The target was the bacterial crossover junction endodeoxyribonuclease RuvC.

Target sequence: MRVLGIDPGSQSTGFGIIDHDETRYKVRAFGTIKPSRRLPFHLKLNEIARGVEEIIVAHSPDEVAIESPFYAQNIKTAIALGQVRGAVLVAVASTGRPLAEYSALEIKKAVTGYGQAEKQQVNTMVKALLNVEEEVETDASDALAAAICHLNTRMFQKSVEESAAGGKR

Starting minibinder sequence: KIKLRLVKEDDLYYTYEAEIPAEDADYARDVIENEDTSQYEFDDGNTNPPNYAYLIFEYDDDGELEYIILIIRIKKQ

Here is the predicted structure of the unmutated complex.
Amino acid sequence: MRVLGIDPGSQSTGFGIIDHDETRYKVRAFGTIKPSRRLPFHLKLNEIARGVEEIIVAHSPDEVAIESPFYAQNIKTAIALGQVRGAVLVAVASTGRPLAEYSALEIKKAVTGYGQAEKQQVNTMVKALLNVEEEVETDASDALAAAICHLNTRMFQKSVEESAAGGKR
Amino acid sequence: KIKLRLVKEDDLYYTYEAEIPAEDADYARDVIENEDTSQYEFDDGNTNPPNYAYLIFEYDDDGELEYIILIIRIKKQ
């Protein structure tokens, strides 16, 4: 199973792609989409959406995971984040891929075992879980963390379904 | 300088790629972050400013880093 995680941001949108085979997570790709600062905001949204679509076409993920909306202290920042998130959601929908949303708490628990983990702990744990030695930008590690969270959730759901079936004959 | 090769063209955009050696990843990140377009050399002589750039790290089936690719898109004018 291949999952694409996305961390939306107007200055930098993170992405991470993880395969799960029978026993482990395998990182396939990660990076950040960085629209030029000179672009007006509506063109930044367009570039982010196109970048997400191109990543989906290039890597063929089975499912997409994104962090649920977070309350920002500043109303203008909250609106801008919502607009970037909206552009990403439309891009994903245009590809027909299923989308799942996870809270910051769910993602942190999935990666570190603690919902109160700090950002540095999340980045470090993502690198350890995926055996990545390269530097990973925060937005990319957050995207990878969302993908790990989704894979954990899918594996738990499968385990529950198998137990509920009462042991296949 | 980072030497970029034209790899795709559509009605609106040119798309360029460069394979980045692992030892140059930090240099490439700094160029992208600062939008220091003087560090780019496009193989078709394009001088228009990029609309976006991204650096992608790709891994093989054994979990080893296979490629670091810089991708730049420039709008046609």
């Amino acid at each position: 199973m291949r999952v694409l995680g996305i961390d939306p941001g107007s200055q930098s949108t993170g992405f991470g792609i993880i395969d799960h085979d029978e026993t482990r997570y395998k990182v396939r790709a990660f990076g950040t989409i960085k629209p030029s600062r000179r672009l007006p905001f509506h063109l930044k949204l367009n570039e982010i959406a196109r970048g997400v679509e191109e990543i989906i076409v290039a890597h063929s993920p089975d499912e997409v995971a994104i962090e649920s909306p977070f309350y920002a202290q500043n109303i203008k920042t909250a609106i801008a984040l919502g607009q970037v998130r909206g552009a990403v959601l439309v891009a994903v929908a245009s590809t027909g891929r299923p989308l799942a949303e996870y809270s910051a708490l769910e993602i942190k628990k999935a990666v570190t075992g603690y919902g109160q983990a700090e950002k540095q702990q999340v980045n470090t744990m993502v690198k350890a879980l995926l055996n990545v030695e390269e530097e990973v930008e925060t937005d990319a590690s957050d995207a990878l963390a969302a993908a790990i969270c989704h894979l954990n959730t899918r594996m738990f759901q499968k385990s529950v379904e198998e137990s509920a079936a009462g042991g296949k004959r | 300088k980072i030497k970029l090769r034209l790899v795709k063209e559509d009605d609106l955009y040119y798309t360029y790629e460069a394979e980045i050696p692992a030892e140059d990843a930090d240099y490439a990140r700094d160029v992208i972050e600062n939008e220091d377009t003087s560090q780019y050399e496009f193989d078709d002589g394009n001088t228009n400013p990029p609309n976006y750039a991204y650096l992608i790290f790709e891994y093989d089936d054994d979990g080893e880093l296979e490629y670091i690719i810089l991708i730049i898109r420039i709008k046609k004018q």

All structures and binding effects described here were computed, and none was measured.

## Trial 1: Positions 13 and 55

Under Tyr13Leu and Leu55Glu, the interface was predicted to become far weaker, so the start remained the working design. Binder Tyr13 had hydrogen-bonded to target Glu47 and rested against target Arg50, while Leu55 only grazed the target. The variant could not be placed reliably, leaving the cause unclear.

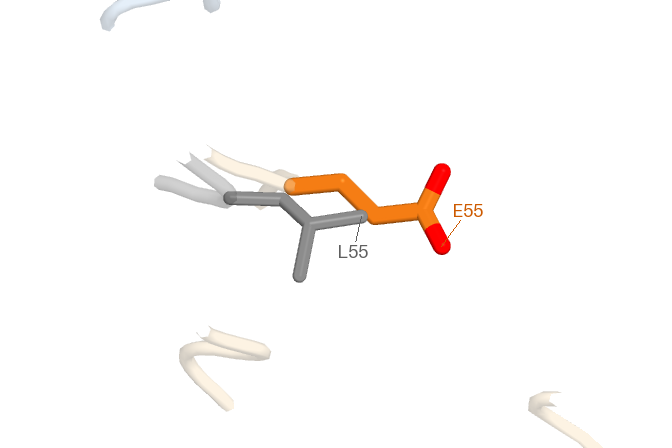
Leu55Glu is shown with the old side chain gray and the new one orange; target residues, blue in close-ups, are too distant to appear here. In every panel, a dashed line is a polar contact in that particular model; some don't hold up in repeat predictions, and the text doesn't count them.

## Trial 2: Positions 57 and 60

With Phe57Tyr and Asp60Ser, predicted binding strength was higher, and both changes were kept. Like the phenylalanine, Tyr57 paired backbones with target Phe30 and lay against target Phe30 and Glu134. Ser60 retained a backbone hydrogen bond to target Arg28. These unchanged contacts did not explain the gain.

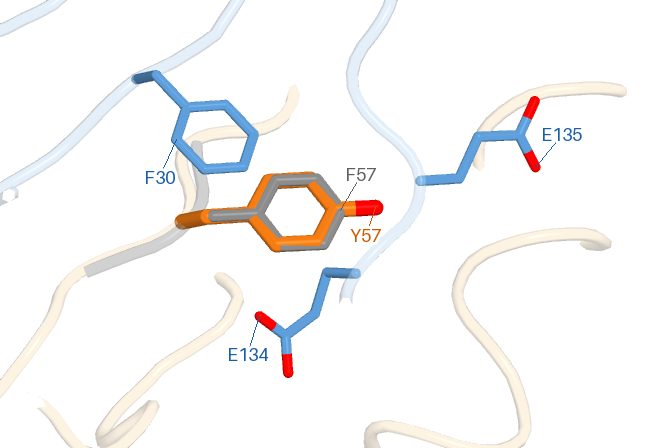
Phe57Tyr is shown with target Phe30, Glu134 and Glu135.

## Trial 3: Position 52

Tyr52Val, set against the working design, was computed to bind more strongly and was carried forward. The tyrosine, on the binder's fourth strand, had touched target Glu47 and hydrogen-bonded to target Glu54. Valine kept the first contact and added target Lys34 and Pro35, while binder Tyr54 took over the hydrogen bond. Valine's short, branched side chain favors strands and may have fitted more snugly.

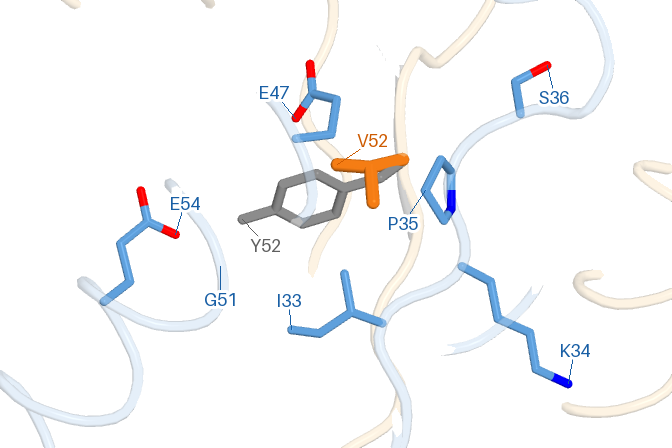
Tyr52Val is shown with target residues including Lys34, Pro35, Glu47 and Glu54.

## Trial 4: Position 53

Carrying Ala53Ile, the binder was expected to attach less firmly, so alanine stayed. Both residues paired backbones with target Lys34, and the larger side chain added no contact. Elsewhere, binder Tyr13 left target Asn46 and Arg50 for Glu47, suggesting that the extra bulk disturbed the fit.

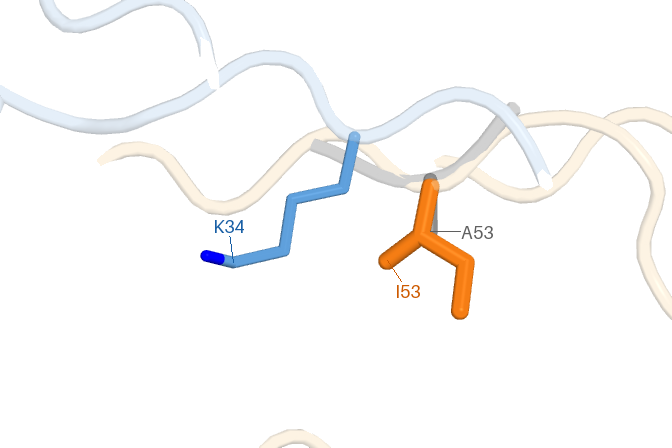
Ala53Ile is shown with target Lys34.

## Trial 5: Position 55

Leu55Met was a large predicted impairment and was dropped. Both side chains merely brushed target Phe30, Gly31 and Thr32, although binder Asp10 lost its salt bridge to target Arg50. The local contacts offered no explanation; flexible methionine may have supported the binder's own strand less well.

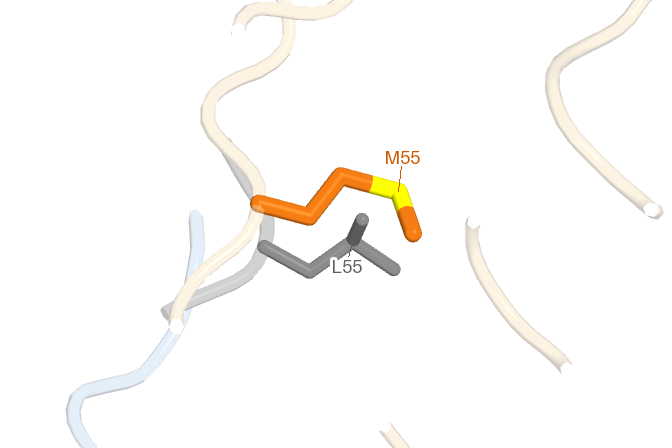
Leu55Met is shown with no target residue near enough to draw.

## Trial 6: Positions 35 and 61

Under Glu35Asp and Asp61Ile, the modelled interface became far weaker, and neither was kept. Both original loop residues had formed salt bridges, Glu35 with target Arg37 and Asp61 with target Arg28. Shortening one acid and removing the other may have loosened both anchors, but no dependable structure emerged to check this.

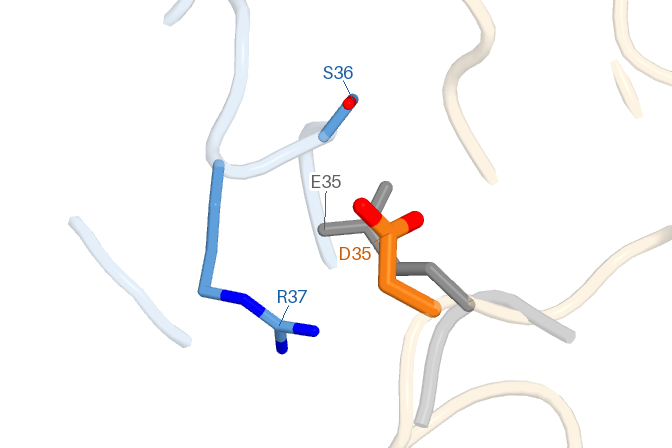
Glu35Asp is shown with target Ser36 and Arg37, the variant overlaid on the earlier design's pose.

## Trial 7: Positions 8 and 51

For Lys8His with Asn51Tyr, computed binding was about level with the working design, which stood. Binder position 8 had little target contact either way. Tyr51 lost asparagine's hydrogen bonds to target Arg38 and Glu47, but kept the backbone pairing with target Ser36 and the packing against target Leu39 and Glu47, which perhaps sufficed.

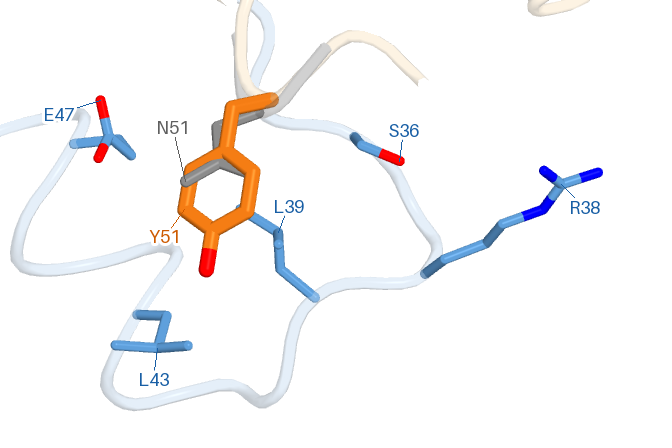
Asn51Tyr is shown with target Ser36, Arg38, Leu39, Leu43 and Glu47.

## Trial 8: Positions 58 and 61

Glu58Gln with Asp61Leu was predicted to be roughly equivalent to the working design and was not adopted. Gln58 still hydrogen-bonded to target His59 and also reached the backbone of target Arg28. Leu61 replaced the salt bridge to that arginine with packing. The bridge thus looked dispensable, casting suspicion on Glu35Asp in trial 6 without isolating it.

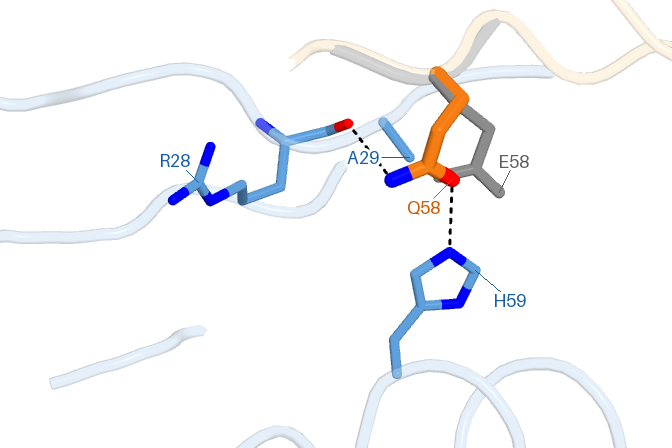
Glu58Gln is shown with target Arg28, Ala29 and His59.

## Trial 9: Positions 34 and 51

Carrying Asn34Tyr and Asn51Lys, the binder was expected to attach about as firmly, and neither change was retained. Tyr34, in the helix, gained a backbone hydrogen bond to target Arg37. Lys51 gave up target Arg38 and Glu47 but held Ser36 and Leu39, again suggesting that asparagine's side-chain bonds were optional.

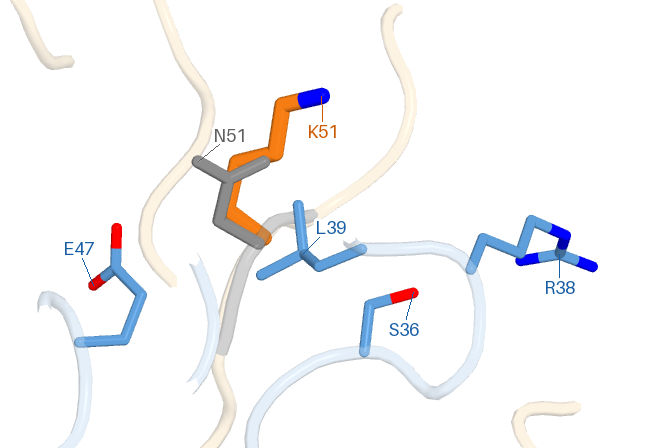
Asn51Lys is shown with target Ser36, Arg38, Leu39 and Glu47.

## Trial 10: Positions 33 and 54

Glu33Asp with Tyr54Ile was a predicted improvement, and both entered the working design. Asp33 preserved the salt bridge to target Lys34, though it sat near the like charge of target Glu137. Tyr54 had contacted target Ile33, Gly51 and Glu54, whereas Ile54 nestled against target Phe15 and Ile33. A compact hydrocarbon plausibly suited this hydrophobic patch, but the changes were not tested separately.

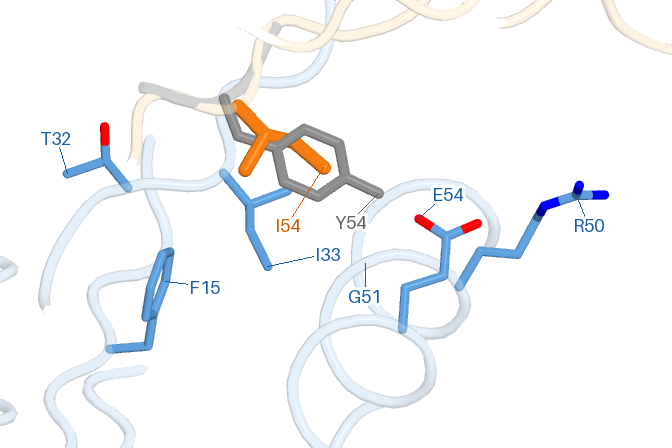
Tyr54Ile is shown with target residues including Phe15, Ile33, Gly51 and Glu54.

## Trial 11: Positions 51 and 55

Under Asn51Ser and Leu55Ile, the computed interface became neither clearly stronger nor weaker, so both were set aside. Ser51 still hydrogen-bonded to target Glu47, but it and binder Pro49 and Pro50 lost hold of target Arg38. Ile55 kept the backbone pairing that leucine by now made with target Thr32, so another branched hydrophobic residue seemed acceptable.

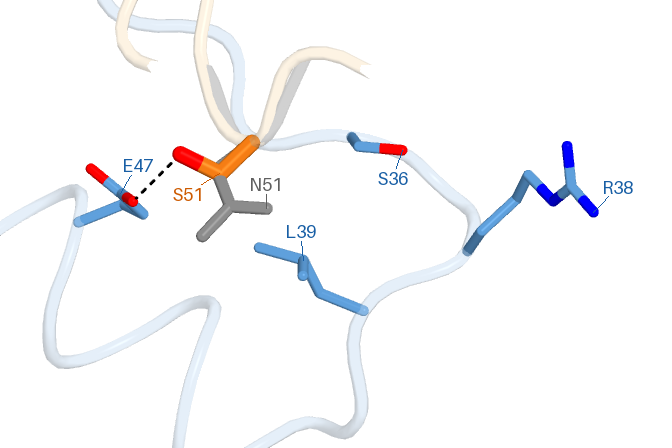
Asn51Ser is shown with target Ser36, Arg38, Leu39 and Glu47.

## Trial 12: Positions 59 and 73

With Tyr59Glu and Arg73Met, predicted binding strength was far lower, and the pair was discarded. Tyr59 had paired backbones with target Arg28 and lain against target Val27, Phe30 and Glu134, hydrogen-bonding to the last. Arg73, on the fifth strand, had formed salt bridges with target Glu47 and Glu54. Neither replacement held a lasting contact, and the binder shifted. Losing the ring, the positive charge or both could have been responsible.

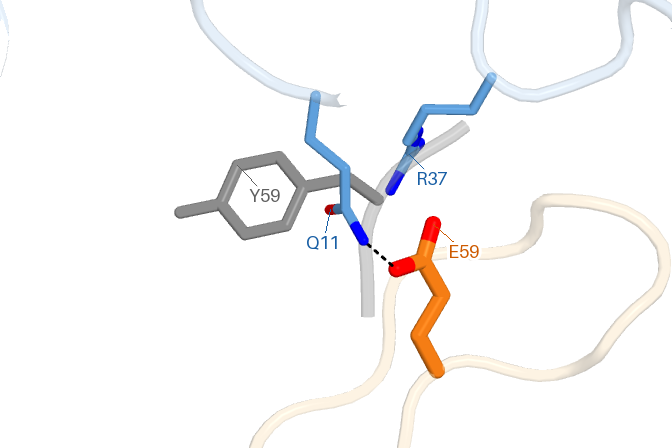
Tyr59Glu is shown with target Gln11 and Arg37, the old binder overlaid on the new pose.

## Trial 13: Positions 33 and 56

Asp33Glu with Ile56Gln was modelled as about equivalent, leaving the working design unchanged. Gln56 stayed against target Phe15, also touched target Ala29 and hydrogen-bonded to target His59. Either acid at binder position 33 reached target Lys34, hinting that Tyr54Ile had mattered more in trial 10.

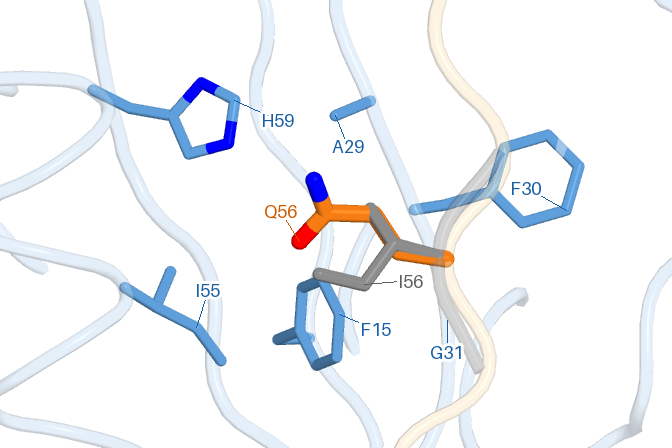
Ile56Gln is shown with target residues including Phe15, Ala29 and His59.

## Trial 14: Positions 55 and 56

Carrying Leu55Lys and Ile56Arg, the binder was predicted to attach less firmly, so neither was kept. Lys55 gained a salt bridge to target Glu137 but approached positively charged target Lys34, which lost its packing with binder Ile32. Arg56 remained against target Phe15. Repulsion, or the cost of placing charges in hydrophobic surroundings, may have outweighed the new bridge.

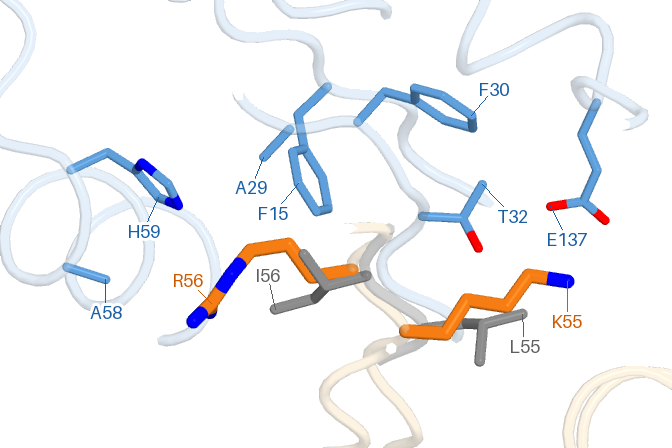
Leu55Lys and Ile56Arg are shown with target residues including Phe15, Ala29, Thr32 and Glu137.

## Trial 15: Positions 51 and 60

Asn51Tyr with Ser60Gln was a predicted wash and was not carried forward. Tyr51 traded side-chain hydrogen bonds for broader packing across target Arg38, Leu39, Leu43 and Glu47. Gln60 lost the backbone hydrogen bond to target Arg28. These effects may have been small or may have cancelled.

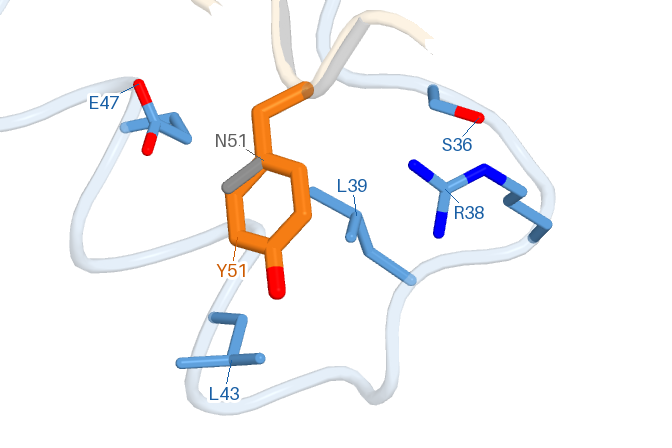
Asn51Tyr is shown beside target Ser36, Arg38, Leu39, Leu43 and Glu47.

## Trial 16: Position 58

Under Glu58Trp, the interface was expected to stay about as strong, and glutamate remained. Tryptophan still leaned on target His59 but no longer hydrogen-bonded to it. Together with trial 8, this suggested that the position did not need a negative charge.

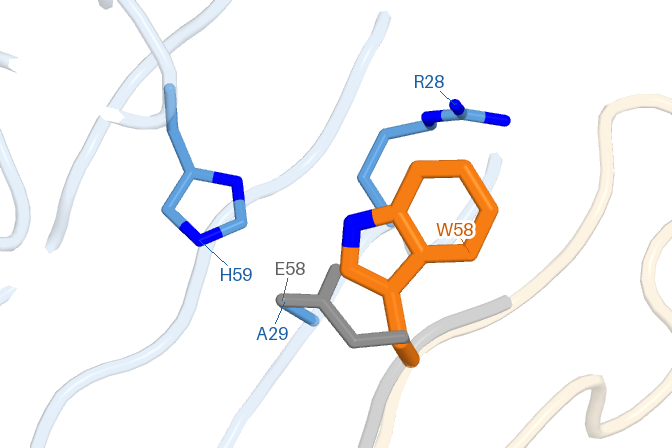
Glu58Trp is shown with target Arg28, Ala29 and His59.

## The resulting design

The best design overall came from trial 10 and carried Glu33Asp, Tyr52Val, Tyr54Ile, Phe57Tyr and Asp60Ser. It was predicted to bind far better than the start, with a confidently modelled interface.

Final sequence: KIKLRLVKEDDLYYTYEAEIPAEDADYARDVIDNEDTSQYEFDDGNTNPPNVAILIYEYSDDGELEYIILIIRIKKQ

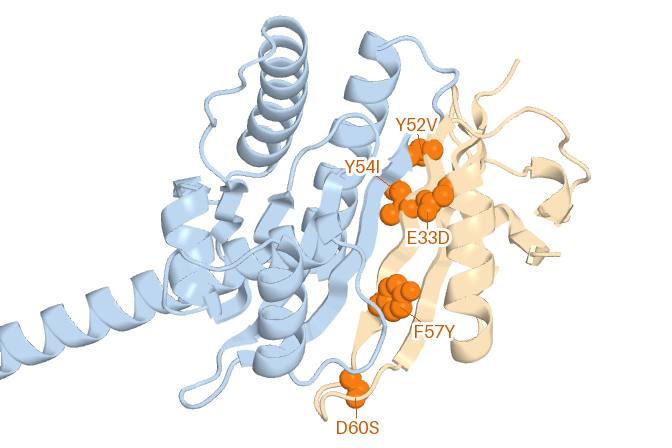
The final complex is shown with the target pale blue, the binder pale orange and side chains that differ from the start as orange spheres.

## What RuvC wanted from a binder

The predictions favored a binder strand whose positions 51, 53, 55, 57 and 59 paired backbones with target Ser36, Lys34, Thr32, Phe30 and Arg28. Along it they preferred valine at 52, small alanine at 53, and leucine or isoleucine at 55. Ile54 against the hydrophobic patch and aromatic rings at 57 and 59 also featured, though these positions were tested only in paired changes.

Around the strand, the favored design matched charges: binder Asp10, Asp33 and Glu35 met target Arg50, Lys34 and Arg37, and binder Arg73 met target Glu47 and Glu54. Binder positions 51 and 58 tolerated varied side chains.

The predictions disfavored bulk at binder position 53 and methionine at 55. They also disfavored combinations that put a charge at 55, shortened Glu35 while removing Asp61, or removed Tyr59 and Arg73 together.